A nanobody against the sulfur relay protein TusB/DsrH

The target was TusB/DsrH from Gallaecimonas, possibly a single domain of it: MSTLHIIANRQAFARAQELMEGCDAVLFQGDGCYQALDALPSLPCYWVAADARARALGSRCPEAVTAIDWPKVVALTLEYDKTVTW

The starting nanobody, numbered sequentially along the chain, was: EVQLVESGGGLVRAGGSLRLSCAASLRGISFRKIAIGWFRQDPGKEREFVAAINWRTGVTSYPDSVKGRFTISKDNARNAVYLQMNNLKPEDTAVYYCAVFMRYYSSSEWYIYWGQGTQVTVSS

Co-folded model of the target and the binder:
């Protein structure tokens, strides 16, 4: 069973990370995009490009993070058994 | 074959409500592998995501701009989704498009099929 973890702020990340499993993935959105600039789990990581641009982070996408638009966010939710927003 | 029919658009005063409907005909396509949602577009701008619902799981997605005001829901019997829009603001004025997201093969790409759009106008 795979989970897409949506990180909408920095404070929820530590708790979310405790529940991540090897088949999971992480999507940073909103203020959660700031967390992507720090330590990342060894899982597929994405961020919402529009949210990053709104926070002046567009040129700072980490190499381990894939920037995606909203259509691809919706498609990503179809690839995982569950979606949890933190 | 995918056919999407939107309805429910119109003119409403700020603070008002509208309910949009999207009836989907998805011949030969598994509903287990789709999401249905709404986008909106002002002239000269890119389409903005509004809401989506994963058909199998019922999980919903919203951007911050509409969260708490808009609610997407589905009707399995009618193969339809609804967008309840409350506390409407002039900035919600746009053409609203129903969209179906589906996975085509083992490809990493997803396909999006668009409806024809319905106009929503919110007057101040």
């Amino acid at each position: 069973m795979s989970t897409l973890h949506i990180i909408a702020n920095r404070q929820a990340f530590a708790r979310a990370q405790e529940l991540m499993e090897g088949c999971d993935a992480v999507l940073f959105q909103g203020d959660g995009c700031y967390q992507a600039l720090d330590a990342l789990p060894s899982l597929p990581c994405y961020w919402v490009a529009a949210d990053a641009r709104a926070r002046a982070l567009g040129s700072r996408c980490p190499e381990a993070v894939t920037a995606i638009d909203w259509p691809k966010v919706v498609a990503l939710t179809l690839e995982y058994d569950k979606t949890v927003t933190w | 074959e995918v056919q999407l029919v939107e309805s429910g658009g119109g003119l409403v005063r700020a603070g008002g409500s509208l309910r949009l409907s999207c009836a989907a005909s998805l011949r030969g396509i598994s509903f287990r592998k789709i999401a249905i949602g709404w986008f909106r577009q002002d002239p000269g701008k890119e389409r903005e995501f509004v809401a989506a619902i994963n058909w199998r799981t019922g999980v919903t997605s919203y951007p911050d701009s509409v969260k708490g005001r808009f609610t997407i829901s589905k009707d399995n019997a009618r193969n339809a989704v609804y967008l309840q829009m409350n506390n409407l603001k002039p900035e919600d004025t746009a053409v609203y498009y129903c969209a179906v997201f589906m996975r085509y093969y083992s490809s990493s790409e997803w396909y999006i099929y668009w409806g024809q759009g319905t106009q929503v106008t919110v007057s101040s």

All structures and shifts in binding here were computed by a model, not measured.

Design 1 changed isoleucine 34 to glutamate, serine 61 to glycine and phenylalanine 101 to leucine. Our model estimated that this diminished binding relative to the parent, the best design so far and here the starting nanobody. In the parent, Phe101 of CDR3 lay against the target's helical Pro71 and Val74, while Ile34 and Ser61 only grazed the target. The variant could not be placed reliably, so the responsible change was unclear.

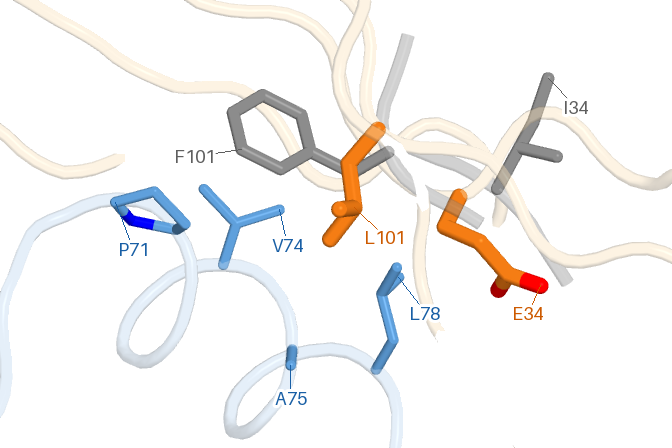
Phenylalanine 101 to leucine and isoleucine 34 to glutamate with target Pro71, Val74, Ala75 and Leu78; old side chains are gray, new ones orange and target residues blue. Here and below, any dashes link polar atoms that lie close in one sampled model; only those that persist from model to model count as bonds in the text.

Design 2 changed isoleucine 34 to serine, alanine 35 to isoleucine and asparagine 54 to leucine. Its predicted affinity was seemingly lower than the parent's, and its position on the target was uncertain. Ala35 of CDR1 had rested on target Leu78, perhaps with little room for a larger group. Asn54 of CDR2 had hydrogen-bonded to the backbone of target Thr77, which a leucine side chain cannot do.

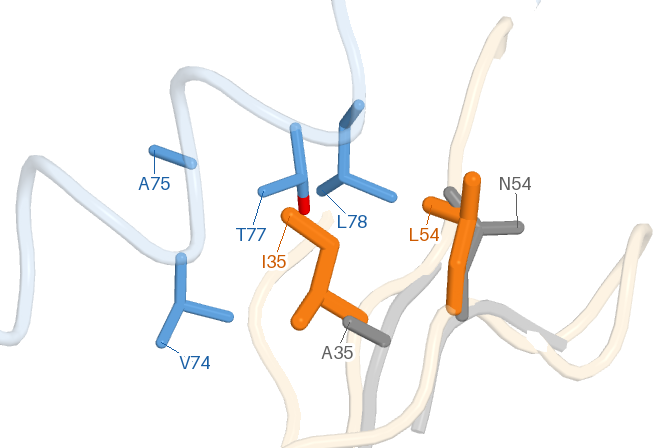
Alanine 35 to isoleucine and asparagine 54 to leucine, overlaid on the parent's pose, with target Val74, Ala75, Thr77 and Leu78.

Consider design 3, with asparagine 54 to serine, threonine 57 to tyrosine and phenylalanine 101 to leucine, which tended to worsen predicted binding. No dependable complex emerged. Serine can hydrogen-bond but is shorter than asparagine and may not have reached the target's Thr77 backbone. The design also replaced the ring at 101 and added bulk at 57, which had only brushed target Asp81.

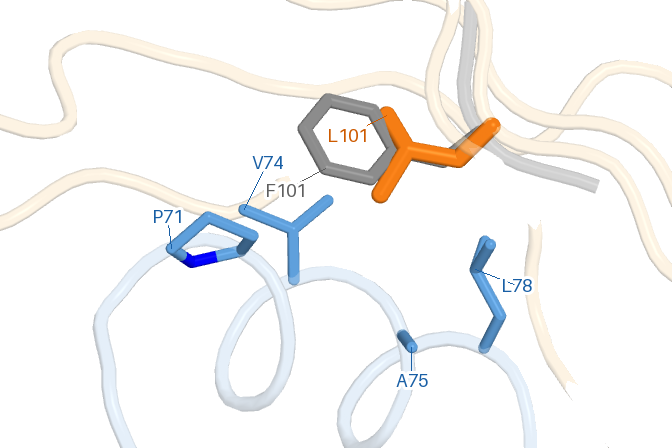
Phenylalanine 101 to leucine with target Pro71, Val74, Ala75 and Leu78.

Design 4 changed lysine 33 to aspartate, asparagine 54 to aspartate and arginine 56 to glutamine. The model estimated weaker binding and settled on no clear arrangement. Lys33 had lightly touched target Leu78, and Arg56 target Tyr80 and Asp81. Together the changes made the nanobody more negative near the target's acidic Glu79 and Asp81, a plausible source of repulsion. Aspartate also lacks asparagine's hydrogen-bond donor.

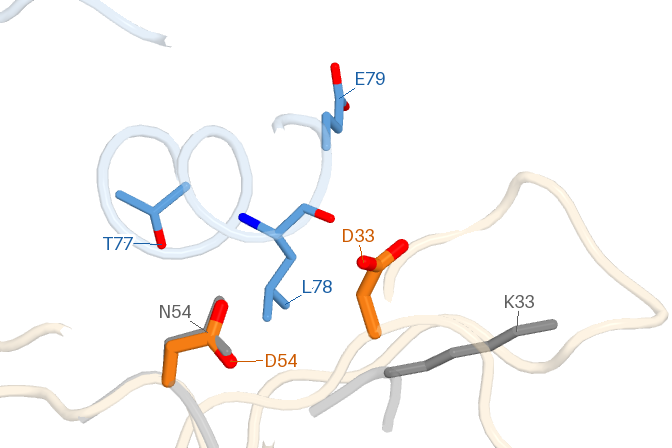
Asparagine 54 and lysine 33 each to aspartate, overlaid on the parent's pose, with target Thr77, Leu78 and Glu79.

Design 5 changed asparagine 54 to leucine, arginine 56 to valine and valine 59 to alanine. Its computed affinity appeared lower than the parent's, with no trustworthy pose. All three changes fell in CDR2. They removed the polar groups facing the target's Thr77 to Asp81 stretch and shortened the side chain that had leaned on target Thr83, possibly leaving the loop little to hold.

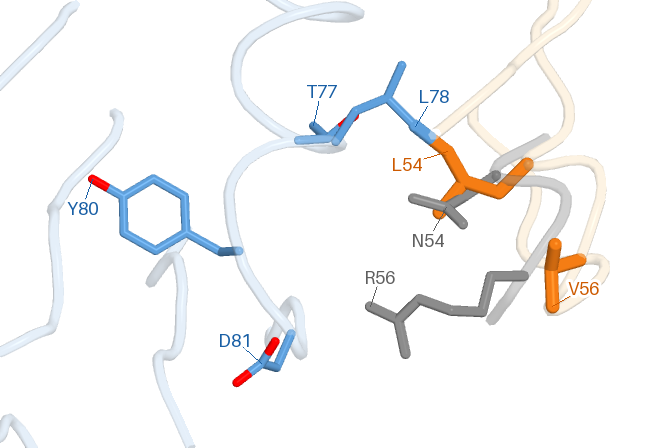
Asparagine 54 to leucine and arginine 56 to valine with target Thr77, Leu78, Tyr80 and Asp81.

Design 6, with lysine 33 to threonine, asparagine 54 to isoleucine and phenylalanine 101 to leucine, tended to weaken modelled binding. Its placement was also doubtful. Like design 3, it altered both the hydrogen bond to target Thr77 and the contact with target Pro71 and Val74, so their effects could not be separated.

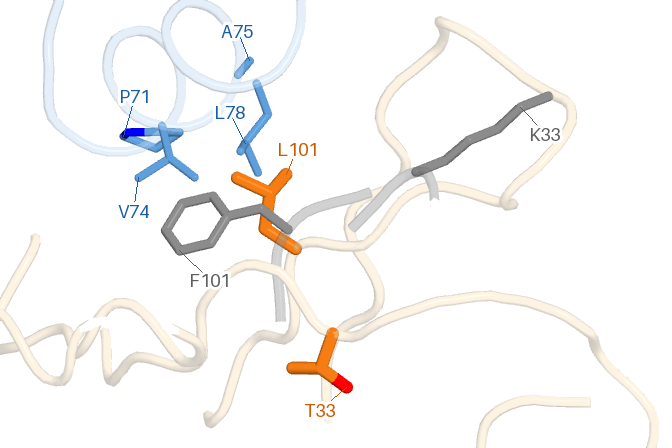
Phenylalanine 101 to leucine and lysine 33 to threonine with target Pro71, Val74, Ala75 and Leu78.

Design 7 changed alanine 35 to arginine, alanine 52 to glycine and tryptophan 110 to tyrosine. Our model estimated that binding fell, and it could not position the variant with confidence. Trp110 of CDR3 had covered target Ala75, Leu78 and Glu79 and hydrogen-bonded to the glutamate. The nanobody's two alanines had met target Leu78 and Val74, respectively. A long, charged arginine may have fitted that nonpolar surface poorly, and glycine gave up a methyl contact.

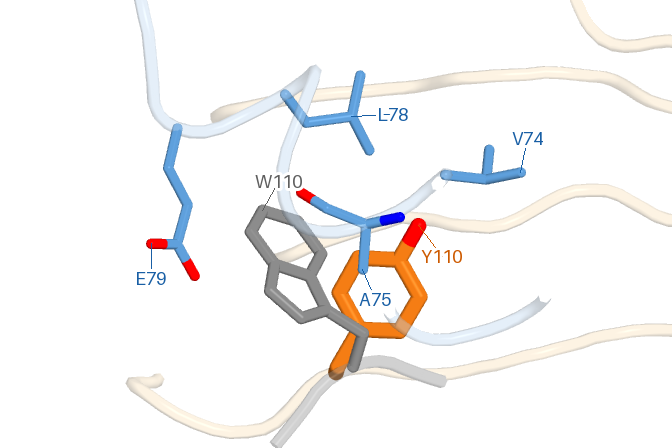
Tryptophan 110 to tyrosine, overlaid on the parent's pose, with target Val74, Ala75, Leu78 and Glu79.

Design 8 changed lysine 33 to serine, valine 59 to phenylalanine and arginine 103 to leucine. Its predicted affinity was far higher than the parent's. Where Lys33 had only skimmed target Leu78, Ser33 sat against it and hydrogen-bonded to its backbone. Val59 had reached target Thr83 alone, but the larger Phe59 spanned the strand residues Ile6 and Thr83 and the helical Thr77. Arg103 had been in slight contact with target Glu79, whereas Leu103 settled onto Leu78.

Burying more nonpolar surface and adding a hydrogen bond probably explained the gain, though no single change could be credited. All three were carried forward, and design 8 became the parent.

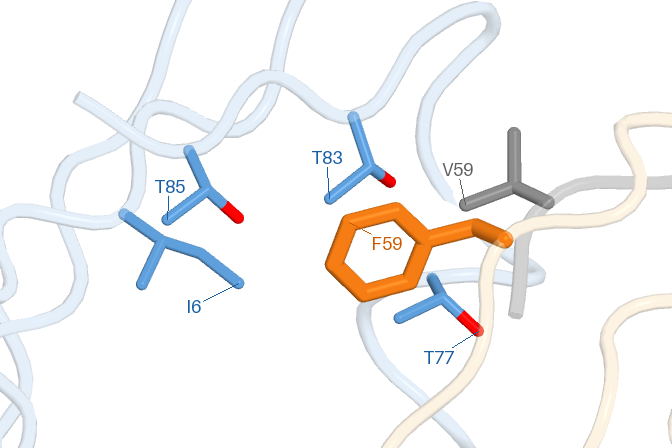
Valine 59 to phenylalanine with target Ile6, Thr77, Thr83 and Thr85.

Consider design 9, with isoleucine 34 to valine, phenylalanine 59 to isoleucine and leucine 103 to lysine, which sharply worsened predicted binding. The model no longer found a convincing complex. Isoleucine probably could not cover target Ile6, Thr77 and Thr83 as the ring had, and lysine put a charge back where Leu103 had met target Leu78.

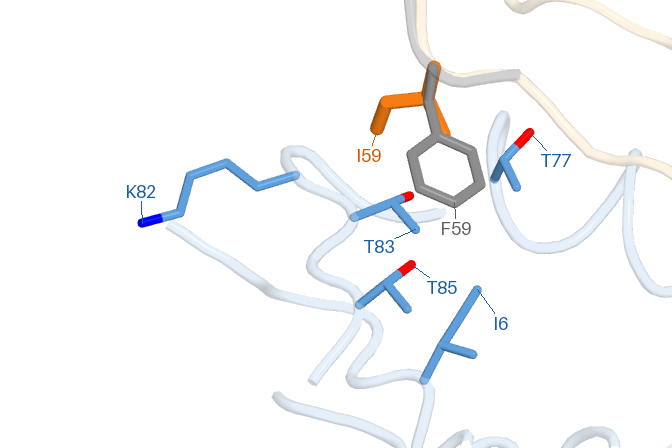
Phenylalanine 59 to isoleucine, overlaid on the parent's pose, with target Ile6, Thr77, Lys82, Thr83 and Thr85.

Design 10 changed serine 33 to glycine, alanine 52 to serine and arginine 56 to tyrosine. The model estimated a large drop in binding. Gly33 lost the hydrogen bond to target Leu78 and hardly touched it. In the parent, Arg56 hydrogen-bonded to the backbone of target Asp81, but Tyr56 made no lasting contact. Ser52 still met target Val74, though with a polar group against a nonpolar one. The lost backbone bonds likely contributed.

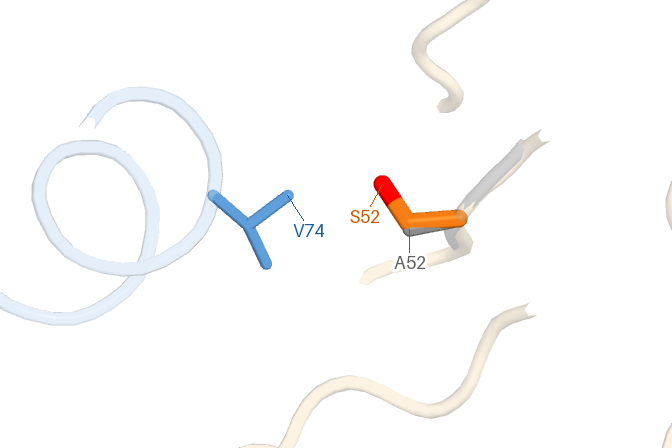
Alanine 52 to serine with target Val74.

Design 11 changed phenylalanine 101 to serine, leucine 103 to proline and serine 107 to asparagine. Its predicted affinity seemed far below the parent's, and its pose was unresolved. These CDR3 positions had contacted target Pro71 and Val74, Leu78, and Glu79, respectively. Serine offered little nonpolar surface at 101, and proline may have distorted the loop.

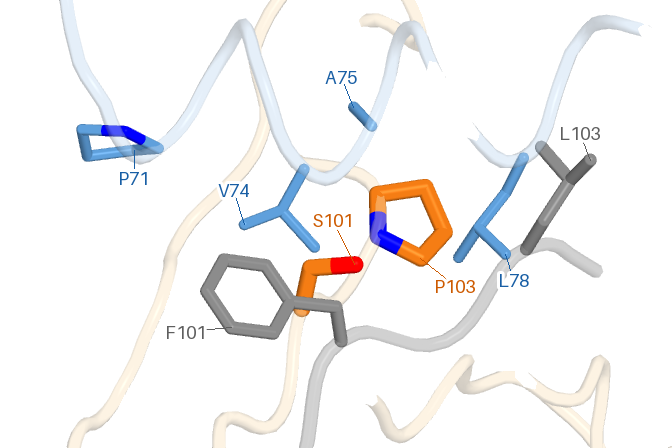
Phenylalanine 101 to serine and leucine 103 to proline with target Pro71, Val74, Ala75 and Leu78.

Design 12, with serine 33 to isoleucine, arginine 56 to asparagine and isoleucine 112 to tryptophan, greatly worsened computed binding and gave no reliable structure of the complex. Isoleucine had no hydroxyl to offer the target's Leu78 backbone, and asparagine may have fallen short of target Asp81. The parent's Ile112 only brushed target Pro71, and whether tryptophan crowded that spot was unknown.

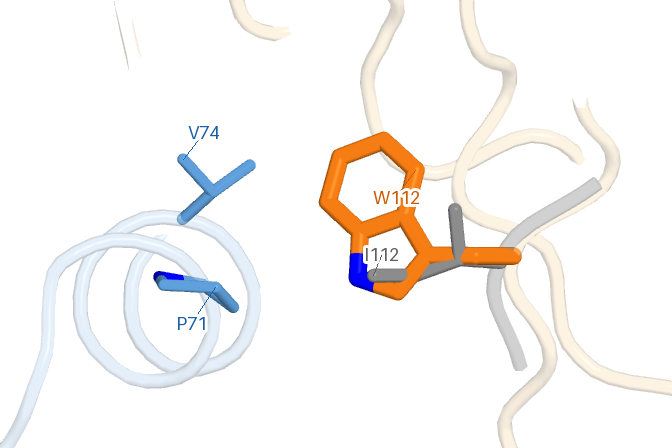
Isoleucine 112 to tryptophan, overlaid on the parent's pose, with target Pro71 and Val74.

Design 13 changed serine 61 to arginine, phenylalanine 101 to leucine and serine 107 to aspartate. Our model estimated much weaker binding, with the nanobody sitting differently on the target. Ser61 had grazed target Trp70, whereas Arg61 lay on Leu78. Leu101 met target Lys72 and Ala75 instead of Pro71 and Val74. Asp107 had no stable partner, perhaps because target Glu79, which Ser107 had touched, repelled it.

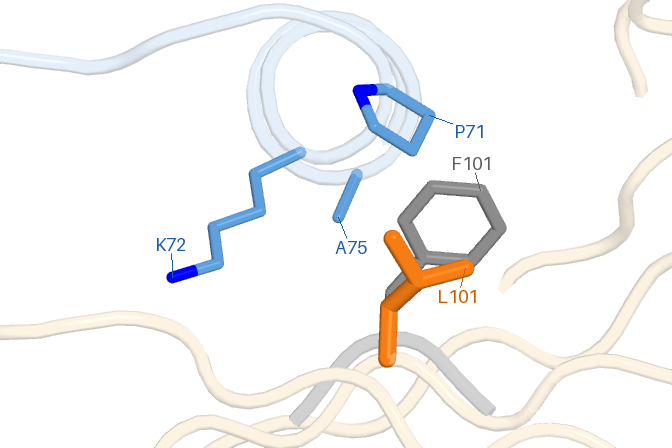
Phenylalanine 101 to leucine, with the old nanobody overlaid on the new pose, beside target Pro71, Lys72 and Ala75.

Design 14 changed isoleucine 34 to methionine, leucine 103 to isoleucine and serine 107 to alanine. Its modelled affinity was apparently lower than the parent's. Position 34 stayed marginal, and Ile103 still rested on target Leu78. The clear difference was that Ala107 lost serine's contact with target Glu79. This suggested that the hydroxyl mattered, although a poorer fit at 103 was also possible.

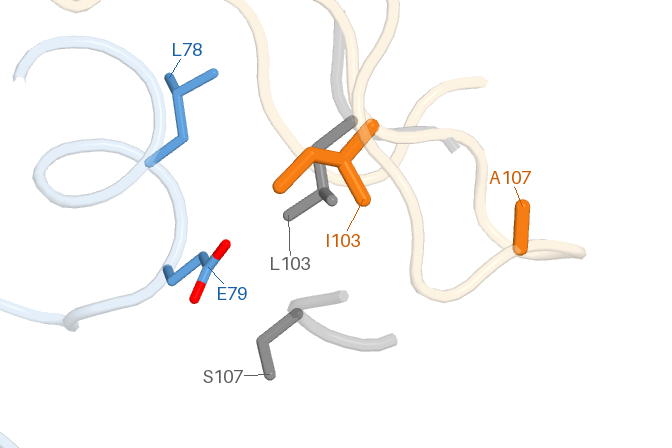
Leucine 103 to isoleucine and serine 107 to alanine with target Leu78 and Glu79.

Consider design 15, with threonine 57 to lysine, phenylalanine 59 to alanine and phenylalanine 101 to tyrosine, which cut predicted binding substantially. Its position could not be established. Alanine was presumably too small to bridge target Ile6, Thr77 and Thr83, and tyrosine added a hydroxyl where Phe101 had faced the target's nonpolar Pro71 and Val74.

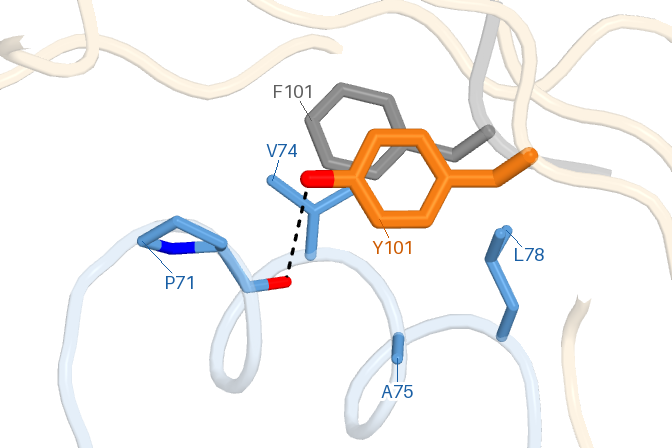
Phenylalanine 101 to tyrosine with target Pro71, Val74, Ala75 and Leu78.

Design 16 changed serine 33 to glycine, asparagine 54 to threonine and arginine 56 to phenylalanine. The model estimated that this diminished binding. The hydrogen bonds to the target's backbone at Leu78, Thr77 and Asp81 all disappeared. Thr54 leaned on target Leu78 instead, and Phe56 found no consistent contact. The decline was smaller than in the similar design 10, for reasons the contacts did not settle.

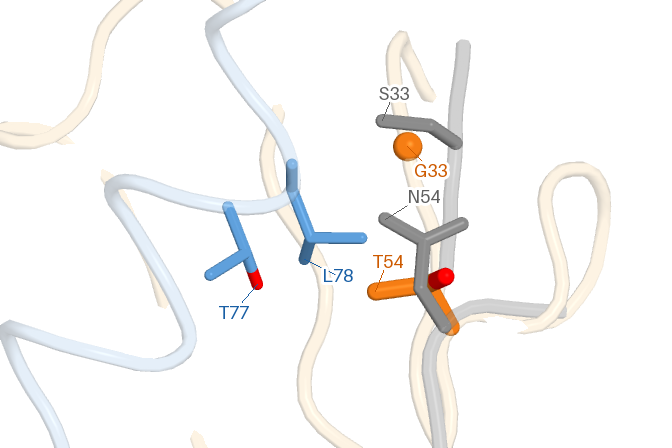
Asparagine 54 to threonine and serine 33 to glycine with target Thr77 and Leu78.

Design 17 changed phenylalanine 101 to isoleucine, serine 108 to threonine and tryptophan 110 to tyrosine. Its predicted affinity was seemingly higher than the parent's. Ile101 kept the contact with target Val74 but gave up Pro71. The parent's Trp110 lay on target Pro71 and Ala75, and Tyr110 kept both while also reaching Lys72. Thr108 lightly touched target Lys72, where serine had made no persistent contact.

The smaller side chains at 101 and 110 may have fitted the helix better together. Tyr110 had also appeared in design 7, so its value may have depended on the accompanying changes. All three changes were kept.

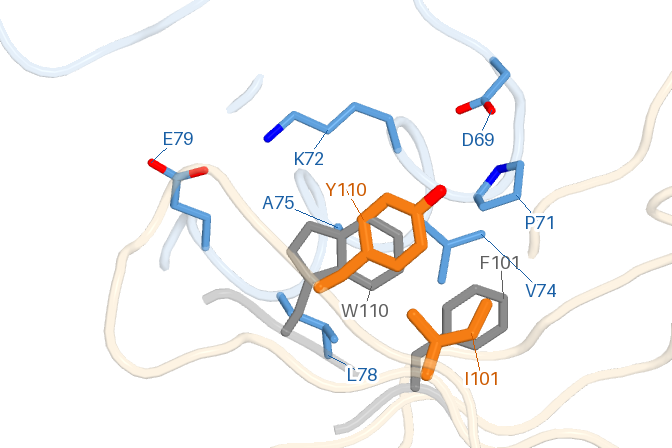
Tryptophan 110 to tyrosine and phenylalanine 101 to isoleucine with target Asp69, Pro71, Lys72, Val74, Ala75, Leu78 and Glu79.

Design 17 was the best overall, with a confidently modelled interface and far better predicted binding than the start. It carried Ser33, Phe59, Ile101, Leu103, Thr108 and Tyr110, and its sequence was: EVQLVESGGGLVRAGGSLRLSCAASLRGISFRSIAIGWFRQDPGKEREFVAAINWRTGFTSYPDSVKGRFTISKDNARNAVYLQMNNLKPEDTAVYYCAVIMLYYSSTEYYIYWGQGTQVTVSS

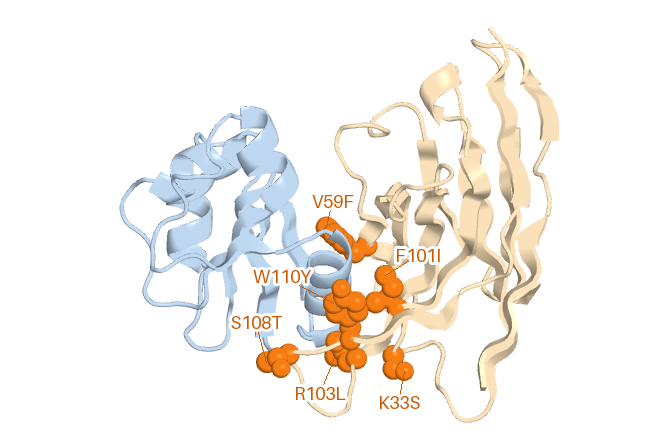
The whole final complex, with the target pale blue, the nanobody pale orange and side chains differing from the start as orange spheres.

Overall, the predictions favored nonpolar cover for the target's helix from Trp70 to Glu79. In the nanobody, framework Phe39, Phe49 and Pro63 met target Pro71, Val74 and Trp70, and the small Ala35 and Ala52 sat on target Leu78 and Val74. CDR3 did best with isoleucine at 101, leucine at 103 and tyrosine at 110. In CDR2, a phenylalanine at 59 extended the interface to target Ile6 and Thr83.

Around that core, the predictions favored hydrogen bonds from nanobody Asn54 to target Thr77, Arg56 to the Asp81 backbone and Ser107 to Glu79. Serine was also the preferred residue at nanobody position 33, although its bond to target Leu78 was not evident in the final model. Framework Asp64 formed a salt bridge with target Arg55 but lay near the like-charged Asp51, and was never varied.

The predictions disfavored designs that replaced the nanobody's Asn54 or Arg56, shrank position 59, enlarged 35, put leucine or a polar group at 101, or added negative charge near target Glu79 and Asp81. Since every design combined several changes, these preferences remained inferences.